User: What is the target, and where does the antibody sit on it?

Reply: It is carbon monoxide dehydrogenase subunit G from Epibacterium ulvae, possibly just one domain of it. The site is a largely helical stretch rich in leucines and basic residues, beside a strand and loop.

User: Here is the target: MDLSTQEDVEAPIAQVFGALSDFEVVERTATRRGVDVVRRGGAGGAELGMGWDISFQLRGKDRNATMELVGYEPSTLIAIEGDGGGITGRFDIELIELSPSRTRIVVRTTLGAKTLPGRLLLQSMKLARGRIAQKYAQRISEYVELIESKLVNMA

And here is the starting antibody Fv: VH: EVQLVESGGGLVQPGGSLRLSCVASGLTFDDAGMSWVRQAPGKGLEWVSAISDDGSVVYYSDSVKGRFTISRDSSMNTLYLQMDSLRVEDTAVYFCARLRDGDDLLEIMPSTAFAYWGQGTLVTVSS VL: QSVVTQPPSVSAAPGQKVTISCSGGSFNIEDFLVSWYQQLPGTAPKLLIYDDNKRPSGIPDRFSGSKSGTSATLDITGLQTGDEADYYCGTLGDSGDSYVFGGGTKLTVL

In silico complex, binder last:
């Protein structure tokens, strides 16, 4: 199952990348939405192989997942892989310079399954594909607005 | 409240065709996946087909695959079932059903439960 | 083919408790979310329980669901004559692209 969306930001690409790679902001946002997040590694900043242990509730059941930073190319790409509950995921943030002061953020997520329960979950998600894609785009848009607001306030 | 009303049932000969309709009201039609479920006289429930909220994904039971086509029209708030090559064993009351809305902020998936049902429309396939 | 099995009938007196089982023949029902439906005579089915043990708004707590081992169960306590109906369990099929109902259980209130 593939999801994607994009947002344009009026800021230089290096500043946008710096804000998106501030994982503490991502972690706080997730915590406000009821997700327990525990970072592994990355004490000195972003580094490949750093990760997160995640706990949340889905369909009334407690779920656990692990995530790992697998791609980190300044001003270009952040890639994260996740695994939990028989579901696998890949999350890519790609930056495109539209001009010296304007950046496009392209976000892609690919979900797969490695177990029978994971496949059943993924197949049931397909019945709500429209609503899932809408919520996906909405959550990304909200996060980009947060980042854009922080960039403006740094002036 | 959600209300589902089926129509289009009737008597048809084997090999014939029939189109069922289900008009939804009370909630936004596009917010949930929908399904057809049938019940032969004196028998239990049998799932027939399902369609995603945006219409991009469709599923069929093996008993109807290749003969039935599910579709939806959001402009008319209507679910359809086109039934071709009808057989005597397709004789049943056909119910329109809608999936339950999710109730968790982190839950981005529908429940796999049918929370809303129409009254049913009878299809009789007989020579 | 995915099949879930229910007893064909159960009975009890008013005020008593019944338990209706739903078991996966060739697959492990523990991996699946189970729903329960009530169908009163001559009416459409009504959702009683979803996600194994959750009640929709308006369903009294004398209806409860659970899942353990290889079977799911619907418990009905404080039986009333108006509970006389057919009860179906439902779940995703083992391929995930289909839905499966049990054969139904006729509840008689004596």
């Amino acid at each position: 199952m593939d999801l994607s969306t994009q947002e344009d930001v009026e800021a230089p690409i290096a500043q946008v990348f710096g804000a998106l790679s501030d994982f503490e902001v991502v972690e706080r946002t997730a915590t406000r939405r009821g997700v327990d997040v525990v970072r592994r590694g990355g004490a000195g900043g972003a580094e490949l192989g750093m990760g997160w242990d995640i706990s949340f509730q889905l369909r009334g059941k407690d779920r656990n997942a692990t995530m790992e930073l697998v791609g980190y190319e300044p001003s270009t790409l952040i890639a994260i892989e996740g695994d939990g509950g028989g579901i696998t995921g890949r999350f890519d943030i790609e930056l495109i310079e539209l001009s010296p002061s304007r950046t496009r953020i392209v976000v892609r997520t690919t979900l797969g399954a490695k177990t029978l329960p994971g496949r059943l979950l993924l197949q049931s998600m397909k019945l709500a594909r429209g609503r899932i894609a809408q919520k996906y785009a909405q959550r990304i848009s909200e996060y980009v607005e947060l980042i854009e607001s922080k960039l403006v306030n740094m002036a | 409240e959600v209300q589902l009303v089926e129509s289009g049932g009737g008597l048809v000969q084997p090999g014939g065709s029939l189109r069922l309709s289900c008009v939804a009201s009370g909630l936004t039609f596009d917010d949930a996946g929908m399904s057809w479920v049938r019940q032969a006289p004196g028998k239990g429930l049998e799932w027939v087909s399902a369609i995603s909220d945006d219409g991009s994904v469709v599923y069929y039971s093996d008993s109807v695959k290749g003969r039935f086509t599910i579709s939806r029209d959001s402009s008319m708030n209507t679910l359809y079932l086109q039934m071709d090559s009808l057989r005597v064993e397709d004789t049943a009351v056909y119910f329109c059903a809608r999936l339950r809305d999710g109730d968790d902020l982190l839950e981005i998936m529908p429940s796999t439960a049918f929370a809303y049902w129409g009254q049913g429309t009878l299809v009789t396939v007989s020579s | 083919q995915s099949v879930v099995t229910q007893p064909p009938s159960v009975s009890a007196a008013p005020g008593q408790k019944v338990t209706i089982s739903c078991s996966g023949g060739s697959f492990n029902i523990e991996d699946f979310l189970v729903s329960w439906y009530q169908q009163l005579p001559g009416t459409a089915p009504k959702l009683l329980i979803y996600d194994d043990n959750k009640r929709p708004s308006g369903i009294p707590d004398r209806f409860s669901g659970s899942k353990s081992g290889t079977s799911a169960t619907l418990d009905i306590t404080g039986l009333q004559t108006g509970d006389e109906a057919d009860y179906y369990c439902g779940t995703l099929g083992d391929s995930g692209d289909s839905y499966v109902f049990g054969g139904g259980t006729k509840l008689t209130v004596l």

How do the two meet?

Reply: All structures and binding effects here are computed predictions, with no measurements behind them. Numbering runs sequentially along each chain. HC and LC mark the antibody's heavy and light chains, and unmarked residues are the target's.

HC Asp53 in CDR-H2 hydrogen-bonds to the backbone of Leu127, Arg129, Gly130 and Arg131. HC Ser52, Tyr59 and Leu99 lie against Leu127, while LC Phe32 and Leu92 cover Leu120. Each step is compared with the template, the best design so far.

User: Is HC D104Y predicted to bind less well than the template?

Reply: No, about as well. In CDR-H3, HC Asp104 has no stable contact, whereas tyrosine rests against Ala128 and Arg131. The added contact brings no clear gain, so the template stays.

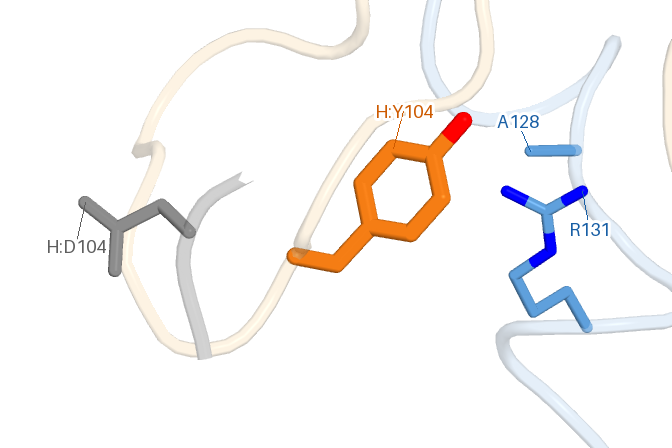
HC D104Y beside Ala128 and Arg131, with the old side chain gray, the new one orange and target residues blue. In every panel, a dashed line is a polar contact in that particular model; the description keeps to bonds found in a majority of the models.

User: Are HC S56G and LC G96R likely to make the binder stickier?

Reply: No, likely unchanged, and neither is kept. HC position 56 only grazes Arg129 either way. In CDR-L3, LC Gly96 brushes Leu120 and Gln123, and arginine only Gln123. Both seem peripheral here.

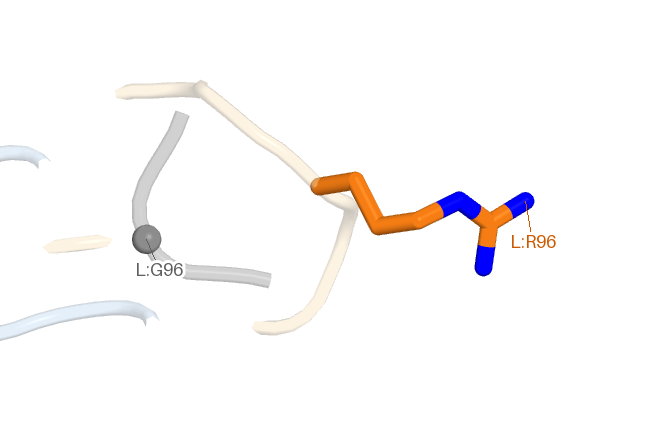
LC G96R, with no target residue close enough to draw.

User: What verdict would you give LC D94P?

Reply: Neutral; predicted binding is flat, so the template stands. Like the aspartate, this CDR-L3 proline skims Leu116 and Leu120, and it also brushes Arg119. Such light contact probably leaves little to gain or lose.

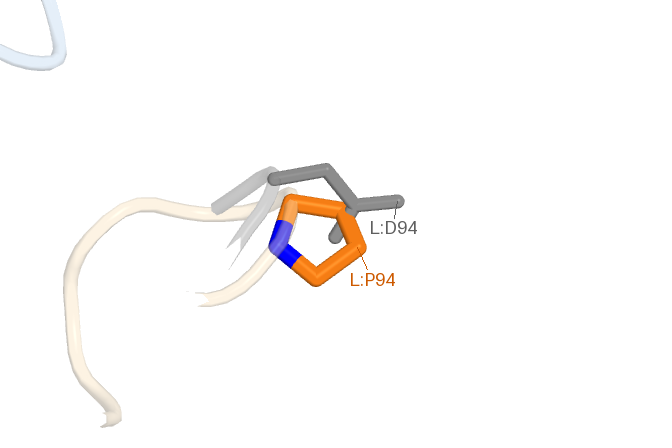
LC D94P, with no target residue near enough to show.

User: Does the model have HC S52I with HC D53Y binding less well?

Reply: Yes, far less well, and both are dropped. The variant has no reliable pose. Bulkier residues may crowd Leu127, and tyrosine probably cannot reproduce the backbone hydrogen bonds of HC Asp53, but the two effects cannot be separated.

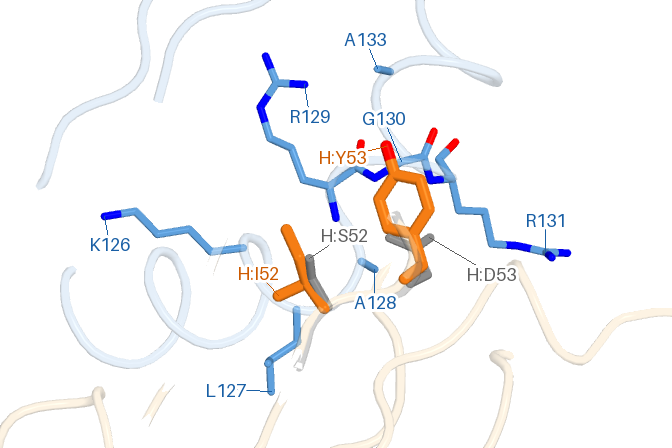
HC S52I and D53Y laid onto the earlier pose, near Leu127 through Arg131.

User: Should HC E107Y with LC G93A make it stickier?

Reply: No, likely less sticky, so the template stays. HC Glu107 in CDR-H3 only brushes Lys135, and LC Gly93 in CDR-L3 brushes Leu120. The variant cannot be placed with confidence, and those faint contacts do not explain the loss.

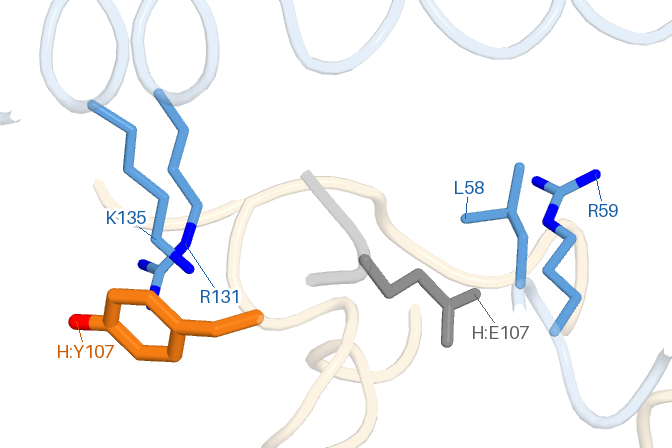
HC E107Y laid onto the earlier pose, near Leu58, Arg59, Arg131 and Lys135.

User: What is the verdict on HC D101T with HC P110M?

Reply: Favourable; predicted binding goes up, and this becomes the template. Both lie in CDR-H3. HC Asp101 has no lasting contact, while threonine grazes Arg131. HC Pro110 skims Arg59 and Ser124, but methionine nestles against Leu58, Arg59 and Leu121, with a backbone hydrogen bond to Arg59.

HC Gly102 and Asp103 also gain backbone hydrogen bonds, to Arg131 and Lys135 respectively. A flexible, greasy side chain and a resettled loop may both help, though neither swap is tested alone.

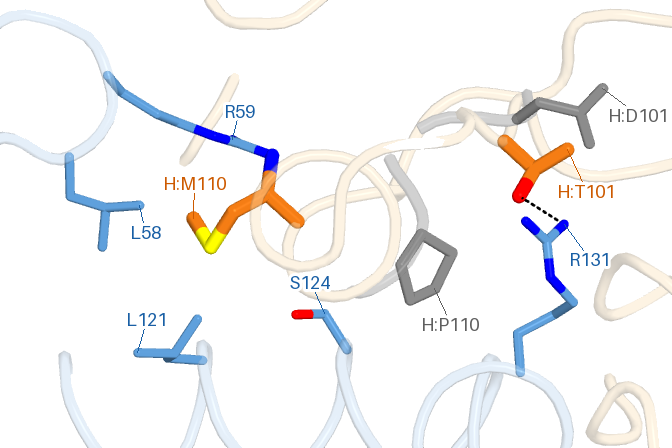
HC D101T and P110M among Leu58, Arg59, Leu121, Ser124 and Arg131.

User: Are HC Y59L and LC F32I predicted to weaken binding?

Reply: No, it holds about level, and the template is unchanged. HC Leu59 keeps the tyrosine's contact with Leu127 but loses its hydrogen bond and packing with Gln123. In CDR-L1, LC Ile32 only grazes Leu120, which the phenylalanine covers. New contact between LC Tyr99 and Leu127 may compensate.

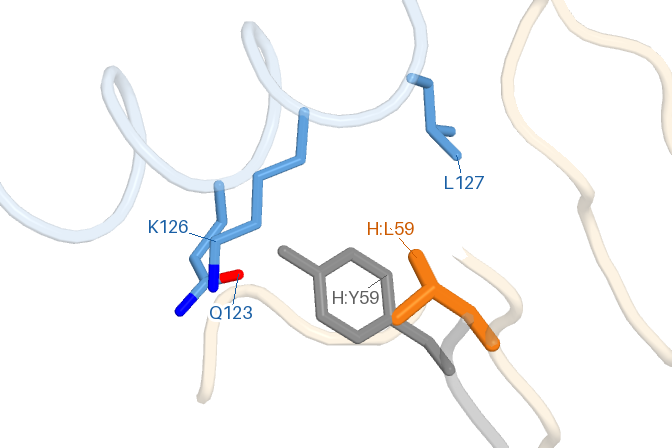
HC Y59L beside Gln123, Lys126 and Leu127.

User: Are HC L106V and HC E107D likely to make it stickier?

Reply: Yes, likely stickier, and both join the template. In CDR-H3, HC Val106 keeps the leucine's contact with Leu58 and adds Arg59. HC Glu107 has no steady partner, but the shorter aspartate forms a salt bridge with Arg59.

HC Asp103 also pairs with Arg131, although some contacts elsewhere go. Better-placed acids plausibly suit this basic surface, but the two swaps share the credit.

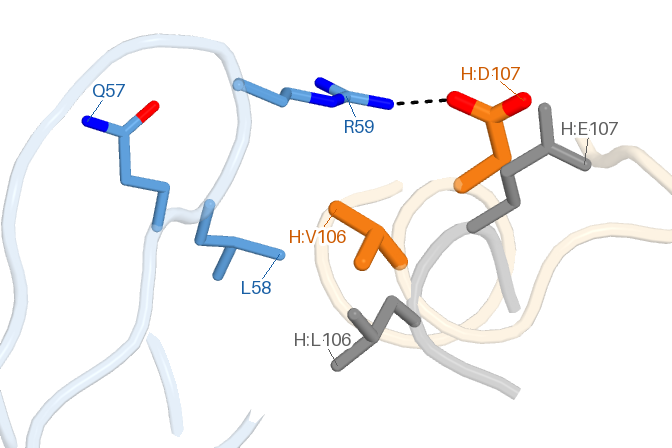
HC L106V and E107D beside Gln57, Leu58 and Arg59.

User: How would you judge HC Y59D with LC D31E?

Reply: Neutral; expected binding is flat, and neither is kept. HC Asp59 gives up the tyrosine's packing on Gln123 and Leu127. In CDR-L1, LC Asp31 rests on Pro117, while glutamate merely brushes Pro117 and Leu120. These contacts appear dispensable.

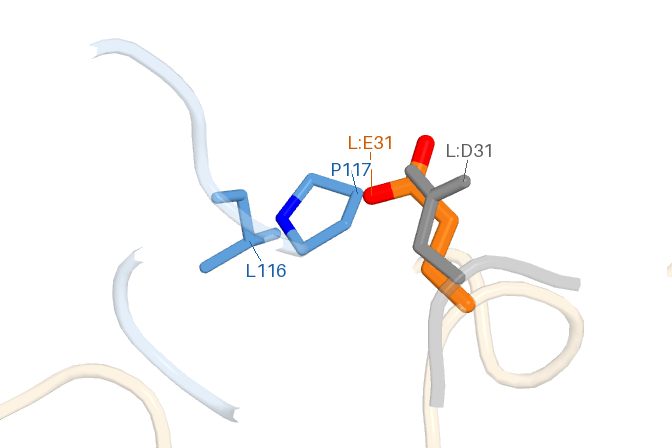
LC D31E near Leu116 and Pro117.

User: Is HC G33A with LC D31L predicted to bind less well?

Reply: Yes, far less well, so both are discarded. In CDR-H1, alanine presses on Leu127 where HC Gly33 only grazes it, while LC Leu31 keeps the Pro117 contact. HC Leu99 loses Leu127, HC Asp54 its hydrogen bond to Gly130, and HC Asp103 its salt bridge to Arg131. The added methyl may disturb a snug fit, but the leucine could also be responsible.

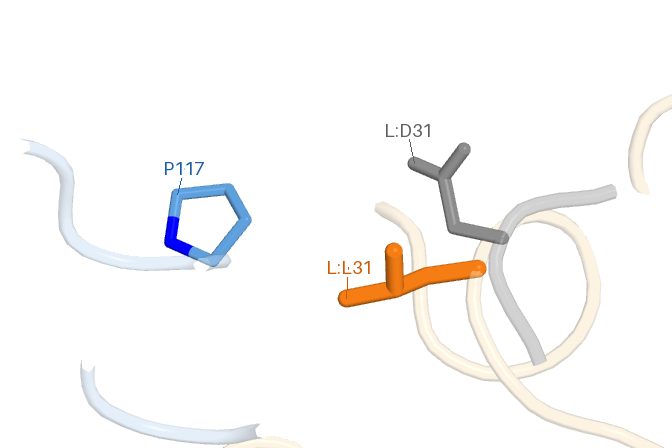
LC D31L beside Pro117.

User: Is HC D53I likely to make it stickier?

Reply: No, likely far less sticky, and the template stays. No dependable pose remains. Aspartate can accept hydrogen bonds from the backbone of Arg129, Gly130 and Arg131, which isoleucine's hydrocarbon side chain cannot. This lone swap suggests that HC Asp53 is an anchor, consistent with the earlier tyrosine variant.

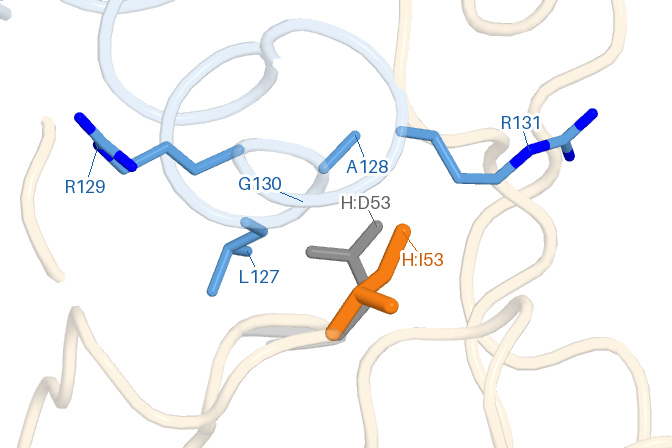
HC D53I laid onto the earlier pose, beside Leu127 through Arg131.

User: What verdict does HC D107T get?

Reply: Unfavourable; predicted binding goes down, so aspartate stays. Threonine still touches Arg59 and makes a backbone hydrogen bond with it, but the salt bridge goes, as does HC Val106's contact with Arg59. Its short, branched side chain seems a poorer partner for the arginine.

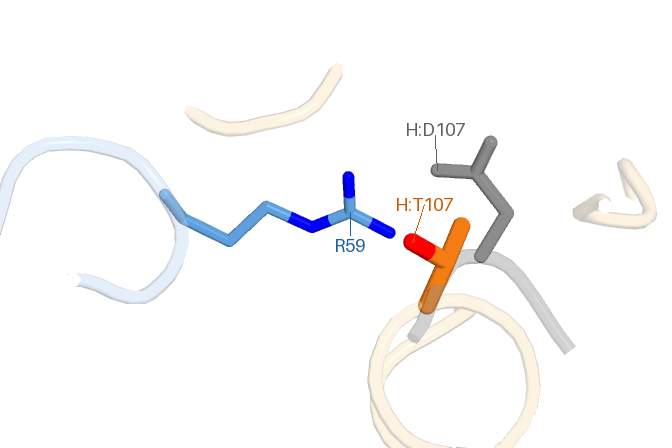
HC D107T beside Arg59.

User: Does HC G102K bind less well in the predictions?

Reply: Yes, less well, so glycine stays. Its backbone hydrogen bond with Arg131 disappears, and lysine finds no stable contact. CDR-H3 may need glycine's flexibility here, or a positive charge may be unwelcome near the arginine.

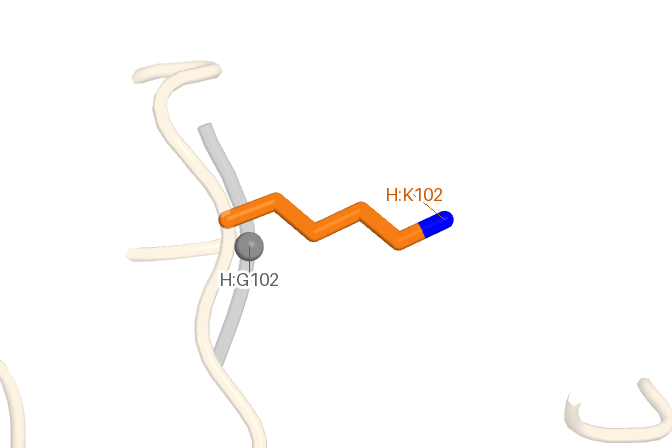
HC G102K, with no target residue close enough to draw.

User: Would HC V57I be expected to add stickiness?

Reply: No, likely unchanged, and it is not kept. In CDR-H2, valine leans on Lys126, and isoleucine reaches Arg129 too. A little more contact with these flexible side chains seems to count for little.

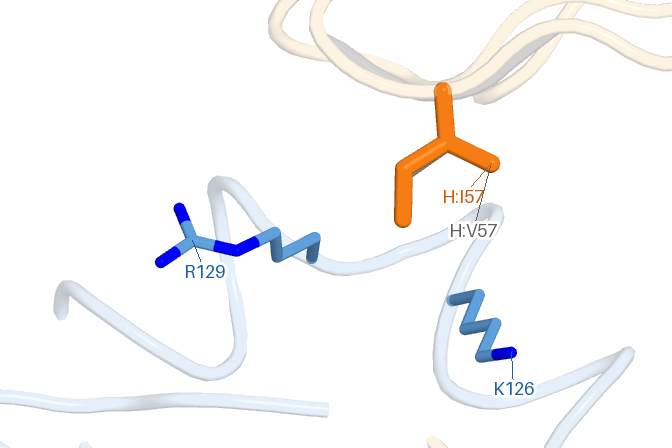
HC V57I beside Lys126 and Arg129.

User: What is your verdict on LC Y99W?

Reply: Favourable; predicted binding goes up, making this the template. In CDR-L3, LC Tyr99 has no steady contact, whereas tryptophan lies against Gln123 and Leu127. Its larger ring probably bridges a gap to the helix. HC Met109 also gains a backbone hydrogen bond with Met125, while LC Asp31 leaves Pro117.

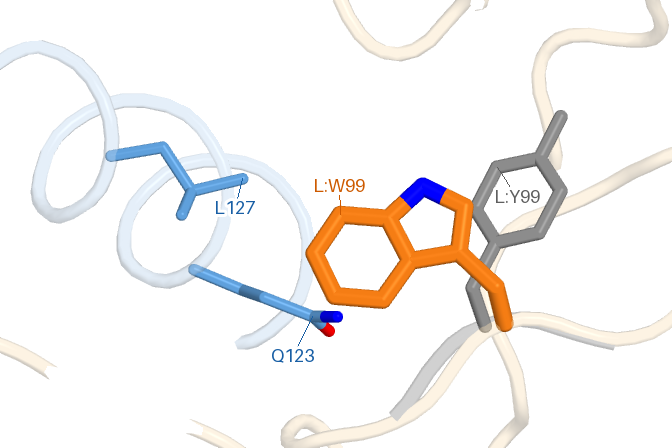
LC Y99W beside Gln123 and Leu127.

User: Is LC F32L with LC G96L predicted to bind less well?

Reply: Yes, far less well, and neither is kept. LC Leu32 holds Leu120 but loses the phenylalanine's contact with Leu116. Where LC Gly96 only skims Gln123, leucine meets Leu116, Arg119, Leu120 and Gln123, with a backbone hydrogen bond to the last.

Meanwhile, HC Asp54 loses Arg129 and Gly130. The new bulk may shift the antibody, but the contacts do not fully explain the drop, especially as other swaps at both positions are tolerated.

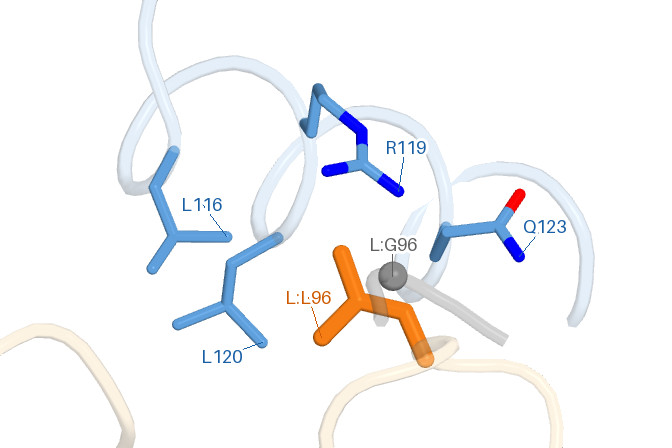
LC G96L among Leu116, Arg119, Leu120 and Gln123.

User: Are HC L99F and HC D107N likely to make it stickier?

Reply: No, likely unchanged, so the template stands. In CDR-H3, phenylalanine meets Leu127 as leucine does, and asparagine trades the Arg59 salt bridge for a hydrogen bond. Aspartate's shape and polarity may matter more than its charge, unless the phenylalanine masks a loss.

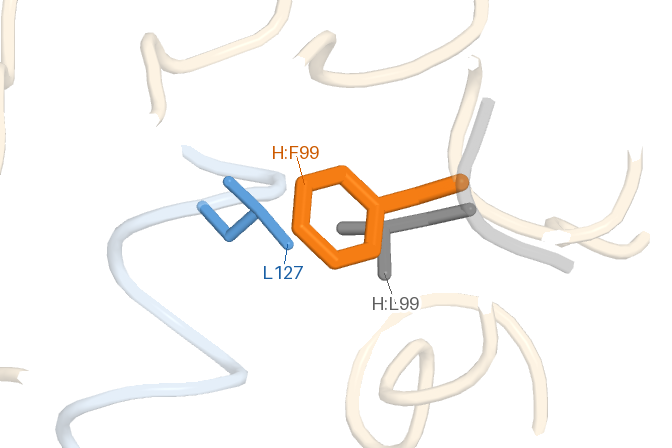
HC L99F beside Leu127.

User: Which design comes out best overall?

Reply: The one carrying HC D101T, L106V, E107D and P110M with LC Y99W. It is predicted to bind far better than the start, with a confidently modelled interface.

Its sequence is: VH: EVQLVESGGGLVQPGGSLRLSCVASGLTFDDAGMSWVRQAPGKGLEWVSAISDDGSVVYYSDSVKGRFTISRDSSMNTLYLQMDSLRVEDTAVYFCARLRTGDDLVDIMMSTAFAYWGQGTLVTVSS VL: QSVVTQPPSVSAAPGQKVTISCSGGSFNIEDFLVSWYQQLPGTAPKLLIYDDNKRPSGIPDRFSGSKSGTSATLDITGLQTGDEADYYCGTLGDSGDSWVFGGGTKLTVL

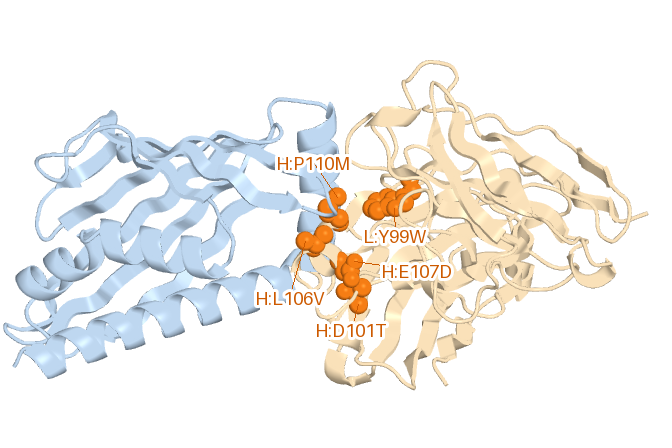
The final complex, with the target pale blue, the binder pale orange and side chains that differ from the start as orange spheres.

User: So what does this target want from a binder?

Reply: The predictions favour aspartate at HC 53, bonding to the backbone from Leu127 to Arg131, and a large aromatic at LC 99 against Gln123 and Leu127. HC Ser52 and Leu99 also flank Leu127, while LC Phe32 and Leu92 cover Leu120.

In CDR-H3, they favour glycine at HC 102 beside Arg131, and aspartate, or possibly asparagine, at HC 107 facing Arg59. Hydrophobic HC Val106 and Met110 suit the Leu58 and Arg59 patch, and HC Thr101 hydrogen-bonds to Arg131, though each arrives in a paired swap.

They argue against bulky hydrophobic residues at HC 53, lysine at HC 102 and threonine at HC 107. Added bulk at HC 33 and leucine at LC 96 are suspect, on paired evidence only. Extra contact alone, as at HC 57 or HC 104, brings no predicted gain.